Side-chain changes in a nanobody designed against a DUF1036 protein

The target was a DUF1036 domain-containing protein from Hyphomicrobiales, possibly a single domain of it: MTKRFAPTVIVSFWLCATTAAEADFRMCNNTSNRVSVALAYTDGRGWLSEGWWNLRASDCETLLRGPLAAQYYYIYAMDERGGEWKGKAFMCTRDREFRIDGREDCFARGFDRTGFFEIDTGRDAKNWTVQLTDPTSTTAR

The starting nanobody had this sequence: QVQLQESGGGLVQAGGSLRLSCAASGSISDFMFMTWYRQAPGKQREWVATMWSDGDTTYASSVEGRFTLSRDNAKNTVYLQMNSLKPEDTAVYYCNLRRSAKQYWGQGTQVTVSS

Residues are numbered sequentially along each chain, without an antibody numbering scheme. The site combined target strand residues, including Ser36, Tyr76, Met78, Asp79 and Asp112, with loop residues such as Arg34, Trp52, Glu80 and Asp95. The binder's CDR1 lay over Met78, its CDR2 faced Arg34 and Glu80, and its CDR3 reached Tyr76, Asp95 and Asp112. All structures and binding effects described here were computed, and none was measured. Each step introduced two mutations into the baseline, the best design up to that point.

The first step changed threonine 50 to lysine and arginine 99 to histidine, and predicted affinity fell sharply. The binder's Thr50 had hydrogen-bonded to the backbone of target Glu80, while its Arg99 had formed a salt bridge with target Asp95. The variant could not be placed reliably. A long lysine may not have fitted where threonine did, but the two effects could not be separated.

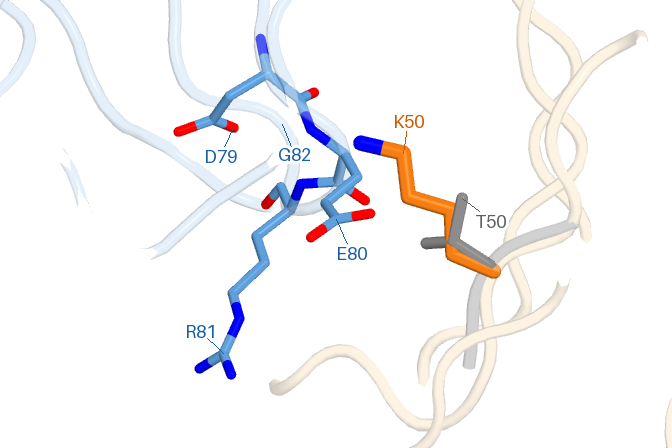
Threonine 50 to lysine, laid onto the earlier design's pose near target Asp79, Glu80 and Arg81, with the old side chain gray, the new one orange and target residues blue. These views use one predicted model apiece and draw its polar contacts as dashes; the description keeps to bonds found in a majority of the models.

Arginine 98 to asparagine with glutamine 103 to tyrosine left predicted affinity about the same. In CDR3, Arg98 had bonded to the target's Tyr76 and Glu84, whereas asparagine only grazed Met78. Tyr103 rested against target Thr139, Ala140 and Arg141, where glutamine had made no lasting contact, and the binder shifted. The new packing may have offset the loss. Neither mutation was kept.

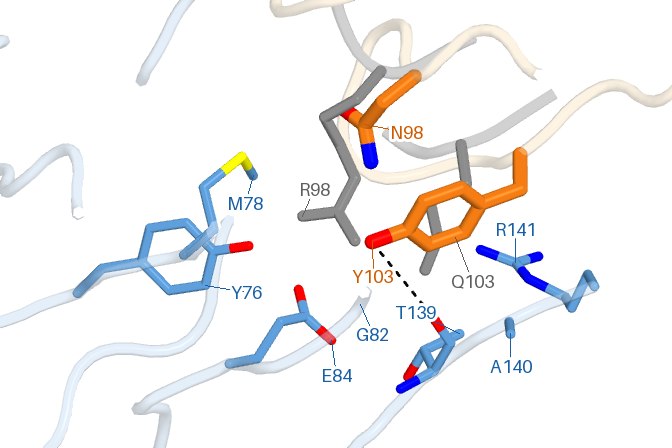
Arginine 98 to asparagine and glutamine 103 to tyrosine, with target Tyr76, Met78, Glu84 and Thr139 to Arg141.

Threonine 35 to isoleucine with alanine 101 to arginine was predicted to be severely damaging. The binder's Thr35 had only brushed target Glu80, and its Ala101 had sat against target Tyr76 and Thr114. Both replacements were larger, so crowding was plausible, although no dependable bound structure emerged to show it.

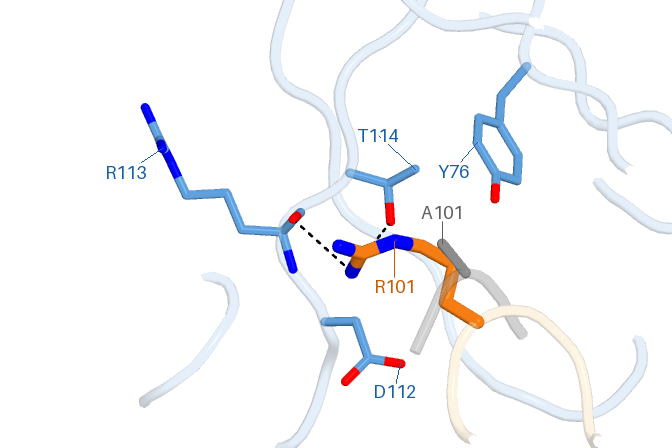
Alanine 101 to arginine, with target Tyr76, Asp112 and Thr114.

Predicted binding was also much weaker with methionine 32 to phenylalanine and serine 100 to histidine, and the binding mode became uncertain. Both original residues had lain against the target's Trp52, with Met32 also meeting Met78 and Ser100 hydrogen-bonding to Asp112. Rigid rings may have fitted poorly in spaces occupied by a flexible chain and a small hydroxyl.

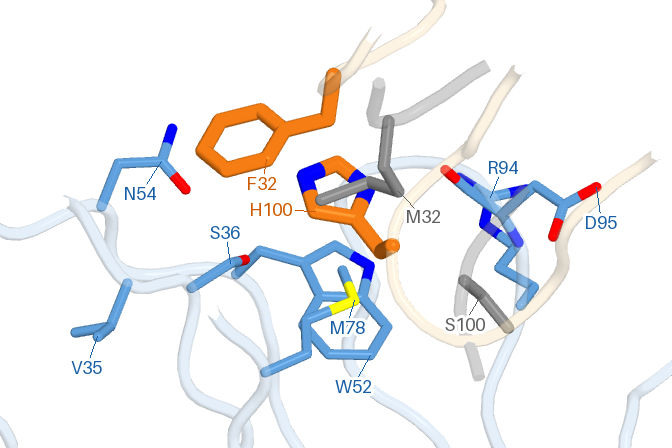
Serine 100 to histidine and methionine 32 to phenylalanine, with target Trp52, Met78 and Asp95.

With aspartate 30 to serine and arginine 99 to asparagine, predicted affinity rose. Asn99 replaced the salt bridge to target Asp95 with hydrogen bonds to both Asp95 and Asp112. Ser30 remained at the margin, but removed a negative charge near Asp95. Elsewhere, the binder's Arg98 exchanged target Tyr76 and Glu84 for the backbone of Asp79. Neutral polar groups seemed to suit this acidic patch, and both mutations entered the baseline.

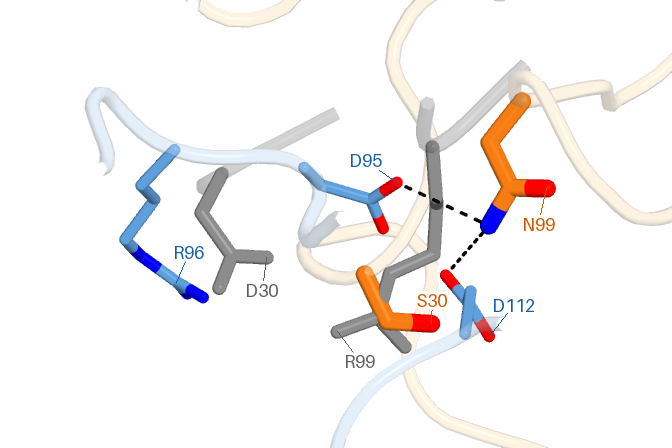
Arginine 99 to asparagine and aspartate 30 to serine, with target Asp95, Arg96 and Asp112.

The next pair, serine 53 to aspartate and threonine 58 to histidine, was predicted to be advantageous. Neither residue at binder position 53 made steady contact. His58 preserved the hydrogen bond to target Glu80 and also reached Arg34, while the binder's Gln103 gained a hydrogen bond to target Thr139. The ring's longer reach offered the more direct explanation, though it was not tested alone. Both mutations were carried forward.

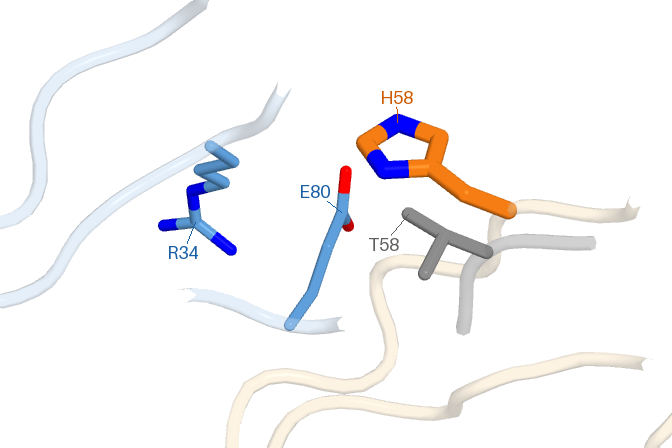
Threonine 58 to histidine, with target Arg34 and Glu80.

Aspartate 56 to valine and lysine 102 to arginine together made predicted binding stronger. In CDR2, valine gave up ionic pairing but packed against target Arg34, whose other acidic partner, binder Asp54, remained. Arg102 formed a salt bridge with target Asp112, which lysine had by then scarcely reached. Either the nonpolar packing or arginine's broader charged group could have contributed, and the pair joined the baseline.

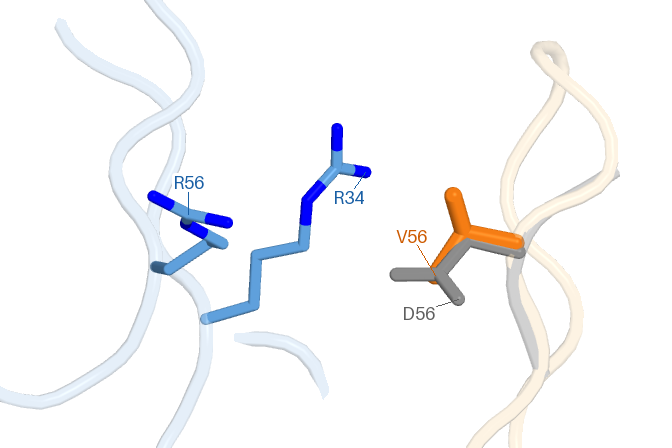
Aspartate 56 to valine, with target Arg34 and Arg56.

Phenylalanine 33 to leucine with aspartate 54 to glutamate was predicted to be tolerated. The binder's Leu33 still met target Met78 and Glu80, though no longer Asp79, and Glu54 maintained the salt bridge to target Arg34. Each replacement conserved the chemistry of its position, which probably explained the lack of change. The baseline was retained.

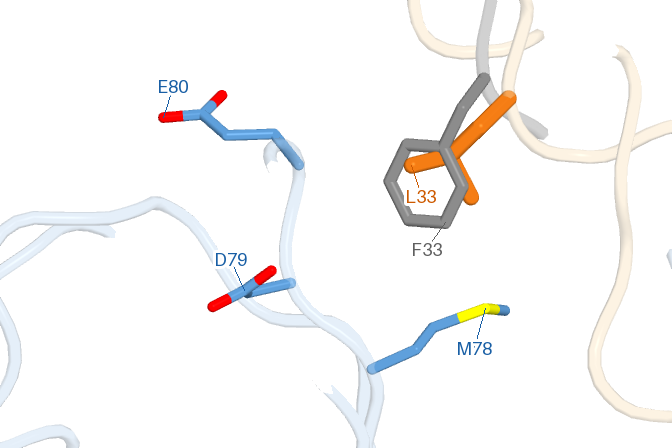
Phenylalanine 33 to leucine, with target Met78, Asp79 and Glu80.

Phenylalanine 33 to leucine was then combined with glutamine 103 to glutamate, again with no clear change in predicted affinity. This time leucine packed only against target Met78. Glutamate kept glutamine's hydrogen bond to target Thr139, suggesting that either an amide or a carboxylate could serve there. The pair was not adopted.

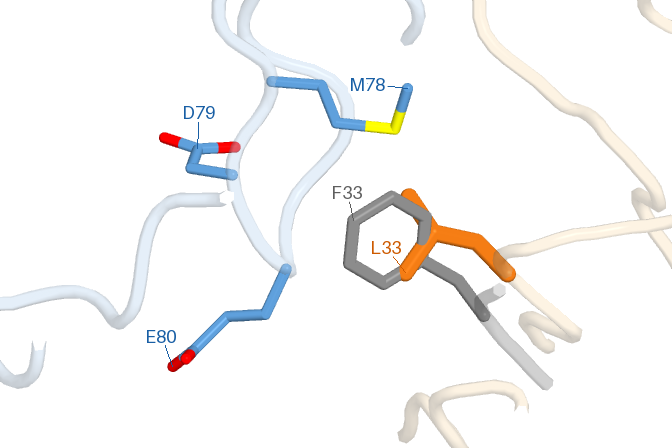
Phenylalanine 33 to leucine, shown beside target Met78 to Glu80.

Predicted affinity was lower after tryptophan 52 to phenylalanine and histidine 58 to threonine. The binder's Trp52 had spread across target Arg34, Val35, Ser36, Asn54 and Glu80, hydrogen-bonding to the last. Phenylalanine, smaller and without a ring NH, kept only the packing on Arg34 and Glu80. Thr58 still bonded to Glu80 but lost Arg34, so both mutations reduced coverage of the same patch.

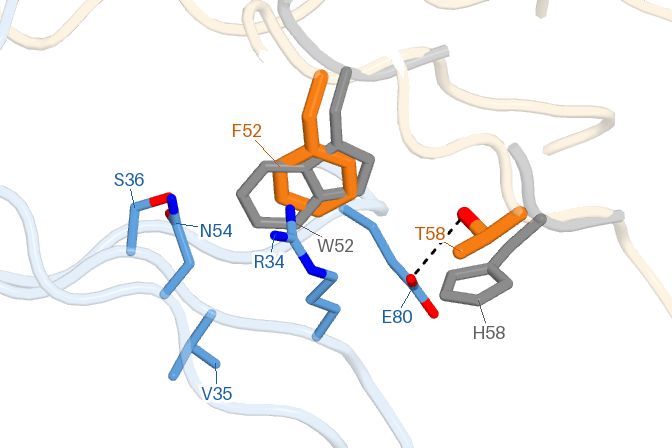
Tryptophan 52 to phenylalanine and histidine 58 to threonine, with target Arg34 to Ser36, Asn54 and Glu80.

Methionine 32 to leucine with tryptophan 52 to aspartate was expected to hurt binding badly, and gave no trustworthy complex. The binder's Met32 had fitted against target Ser36, Trp52 and Met78, where a branched chain might sit differently. Aspartate removed the large CDR2 ring and could have placed a negative charge beside target Glu80, which seemed the more disruptive change.

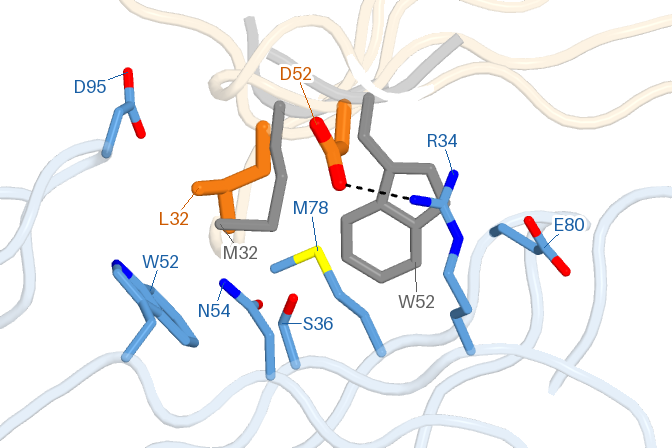
Tryptophan 52 to aspartate and methionine 32 to leucine, with target Arg34, Ser36, Trp52, Met78 and Glu80.

Tryptophan 52 to threonine with arginine 98 to asparagine caused a steep fall in predicted affinity, leaving the binder without a well-defined position. Its Arg98 had bonded to the backbone of target Asp79 and lain against Gly82. Since asparagine had been tolerated there in an earlier combination, the loss of tryptophan's broad surface was the likelier cause.

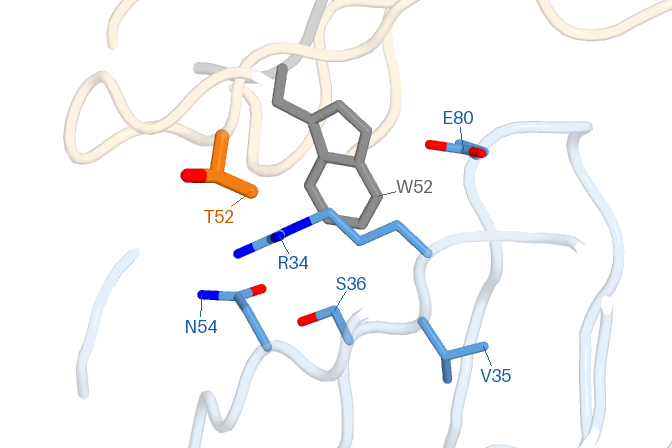
Tryptophan 52 to threonine, with target Arg34, Val35, Ser36, Asn54 and Glu80.

Phenylalanine 33 to tryptophan and glutamine 103 to histidine weakened predicted binding. Trp33 kept target Met78 but traded Asp79 and Glu80 for Ser36, while the binder's Met32 lost both Ser36 and Met78, as though displaced by the larger ring. His103 also lacked the hydrogen bond to target Thr139 and only skimmed Met78 and Glu84.

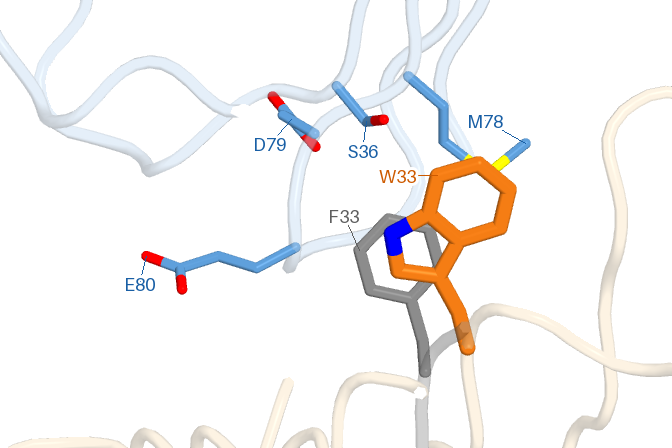
Phenylalanine 33 to tryptophan, with target Ser36 and Met78 to Glu80.

With tryptophan 52 to glycine and arginine 98 to leucine, predicted affinity was far lower and no credible arrangement was found. Glycine left nothing to cover the target from Arg34 to Ser36 or to bond with Glu80. Leucine could not reproduce arginine's hydrogen bond to the target's Asp79 backbone, so the variant lacked an anchor in both CDR2 and CDR3.

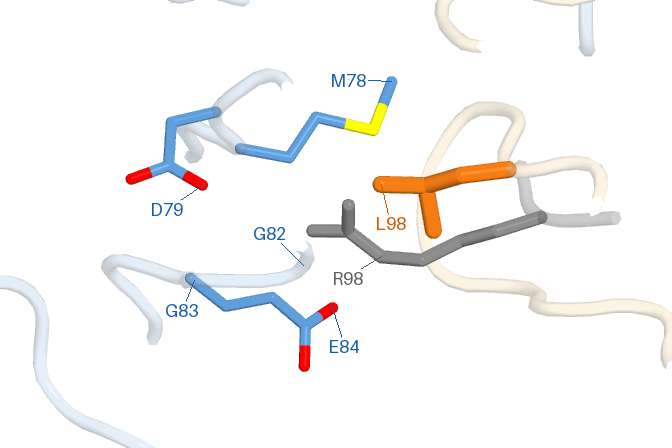
Arginine 98 to leucine, with target Met78, Asp79, Gly82 and Glu84.

Asparagine 99 to arginine with alanine 101 to tyrosine was predicted to be highly damaging. Arg99 restored the salt bridge to target Asp95, which asparagine now hardly touched, and Tyr101 met target Tyr76 and Thr114 where alanine had met Asp112. The binder's Arg98 returned to Tyr76 and Glu84, and its Arg45 and Arg98 lost their bonds to the target backbone. The bulky tyrosine may have rearranged CDR3, but the contacts did not explain so large a loss.

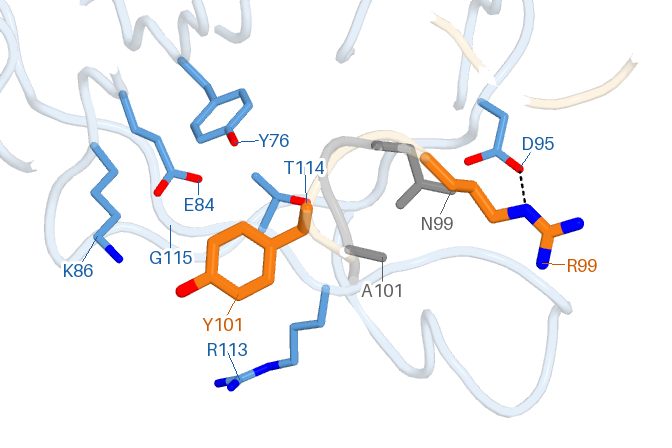
Alanine 101 to tyrosine and asparagine 99 to arginine, with target Tyr76, Glu84, Asp95 and Thr114.

Predicted affinity fell with phenylalanine 33 to asparagine and arginine 102 to glycine. The polar Asn33 lost target Met78 and made only glancing contact with Asp79 and Glu80. Gly102 gave up the salt bridge to target Asp112 and made no replacement contact. Either loss could have accounted for the result.

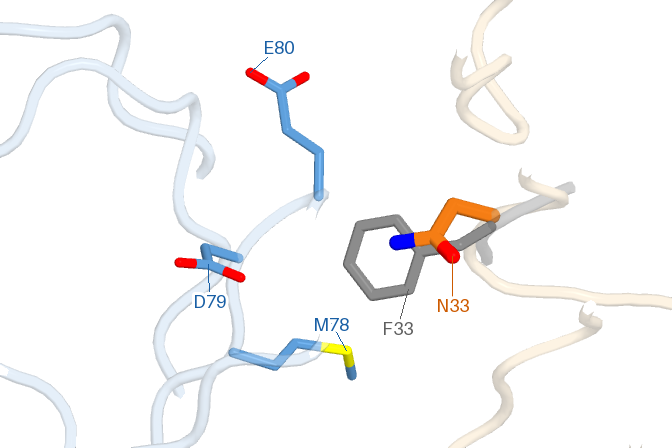
Phenylalanine 33 to asparagine, with target Met78, Asp79 and Glu80.

Arginine 98 to lysine with alanine 101 to arginine was expected to hurt binding. Lys98 formed a salt bridge with target Glu84 in place of arginine's contacts with Asp79 and Gly82. Arg101 lay against target Asp112, as alanine had, without forming a salt bridge. It may therefore have added bulk and charge for little return, consistent with the other variants enlarged at this position.

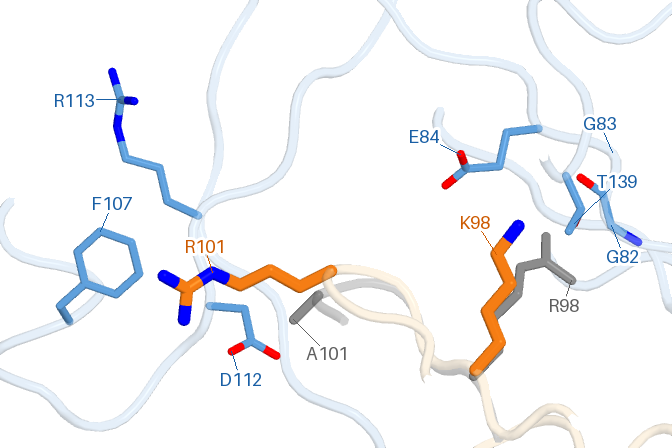
Arginine 98 to lysine and alanine 101 to arginine, with target Gly82, Glu84 and Asp112.

Phenylalanine 33 to valine with aspartate 53 to arginine left predicted binding essentially unchanged. Val33 retained only target Met78. Arg53 hydrogen-bonded to the backbone of target Asp95, which aspartate had barely approached, but it also packed against the like-charged Arg96. Gains and losses may have cancelled, and the baseline stood.

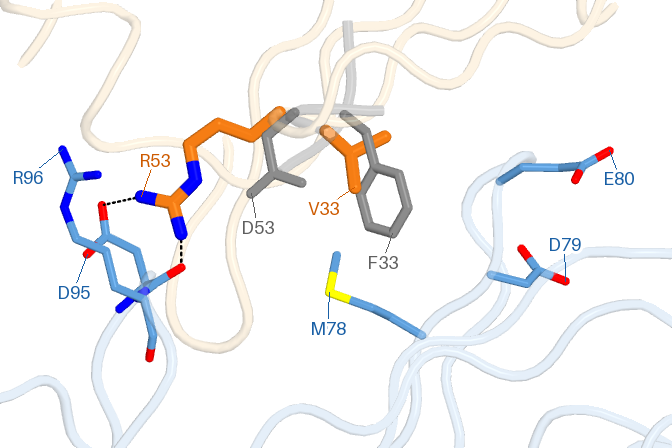
Phenylalanine 33 to valine and aspartate 53 to arginine, with target Met78 to Glu80, Asp95 and Arg96.

The best design overall came from the seventh step and carried Ser30, Asp53, Val56, His58, Asn99 and Arg102. Its interface was modelled with confidence, and its predicted affinity was much higher than that of the starting nanobody. Its sequence was: QVQLQESGGGLVQAGGSLRLSCAASGSISSFMFMTWYRQAPGKQREWVATMWDDGVTHYASSVEGRFTLSRDNAKNTVYLQMNSLKPEDTAVYYCNLRNSARQYWGQGTQVTVSS

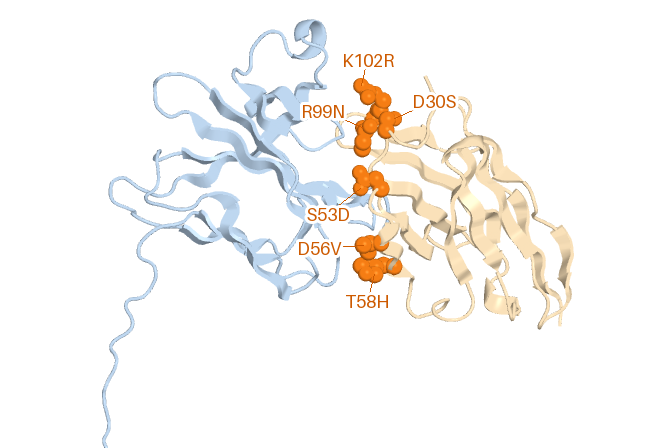
The final complex, with the target pale blue, the binder pale orange and side chains that differ from the start as orange spheres.

Taken together, the predictions favored a binder that enclosed the target's Arg34 and Glu80 with CDR2. Tryptophan at binder position 52 appeared central, since every variant replacing it had weaker predicted binding, although always alongside a second mutation. It was supported by Thr50, Val56, His58 and an acidic residue at position 54. Over target Met78, the predictions favored methionine at binder position 32 and a moderately sized hydrophobic residue at 33, where phenylalanine, leucine and valine all served.

In CDR3, the preferred arrangement had Arg98 bonding to the target's Asp79 backbone, a neutral Asn99 near Asp95, small residues at 100 and 101, and Arg102 pairing with Asp112. Glutamine or glutamate at 103 could bond to target Thr139, and framework Tyr37, Arg45 and Trp47 added hydrogen bonds to the target backbone. The predictions argued against shrinking binder position 52, adding bulk at 32, 50, 100 or 101, and placing tryptophan or asparagine at 33. A new salt bridge was not in itself a sign of stronger predicted binding.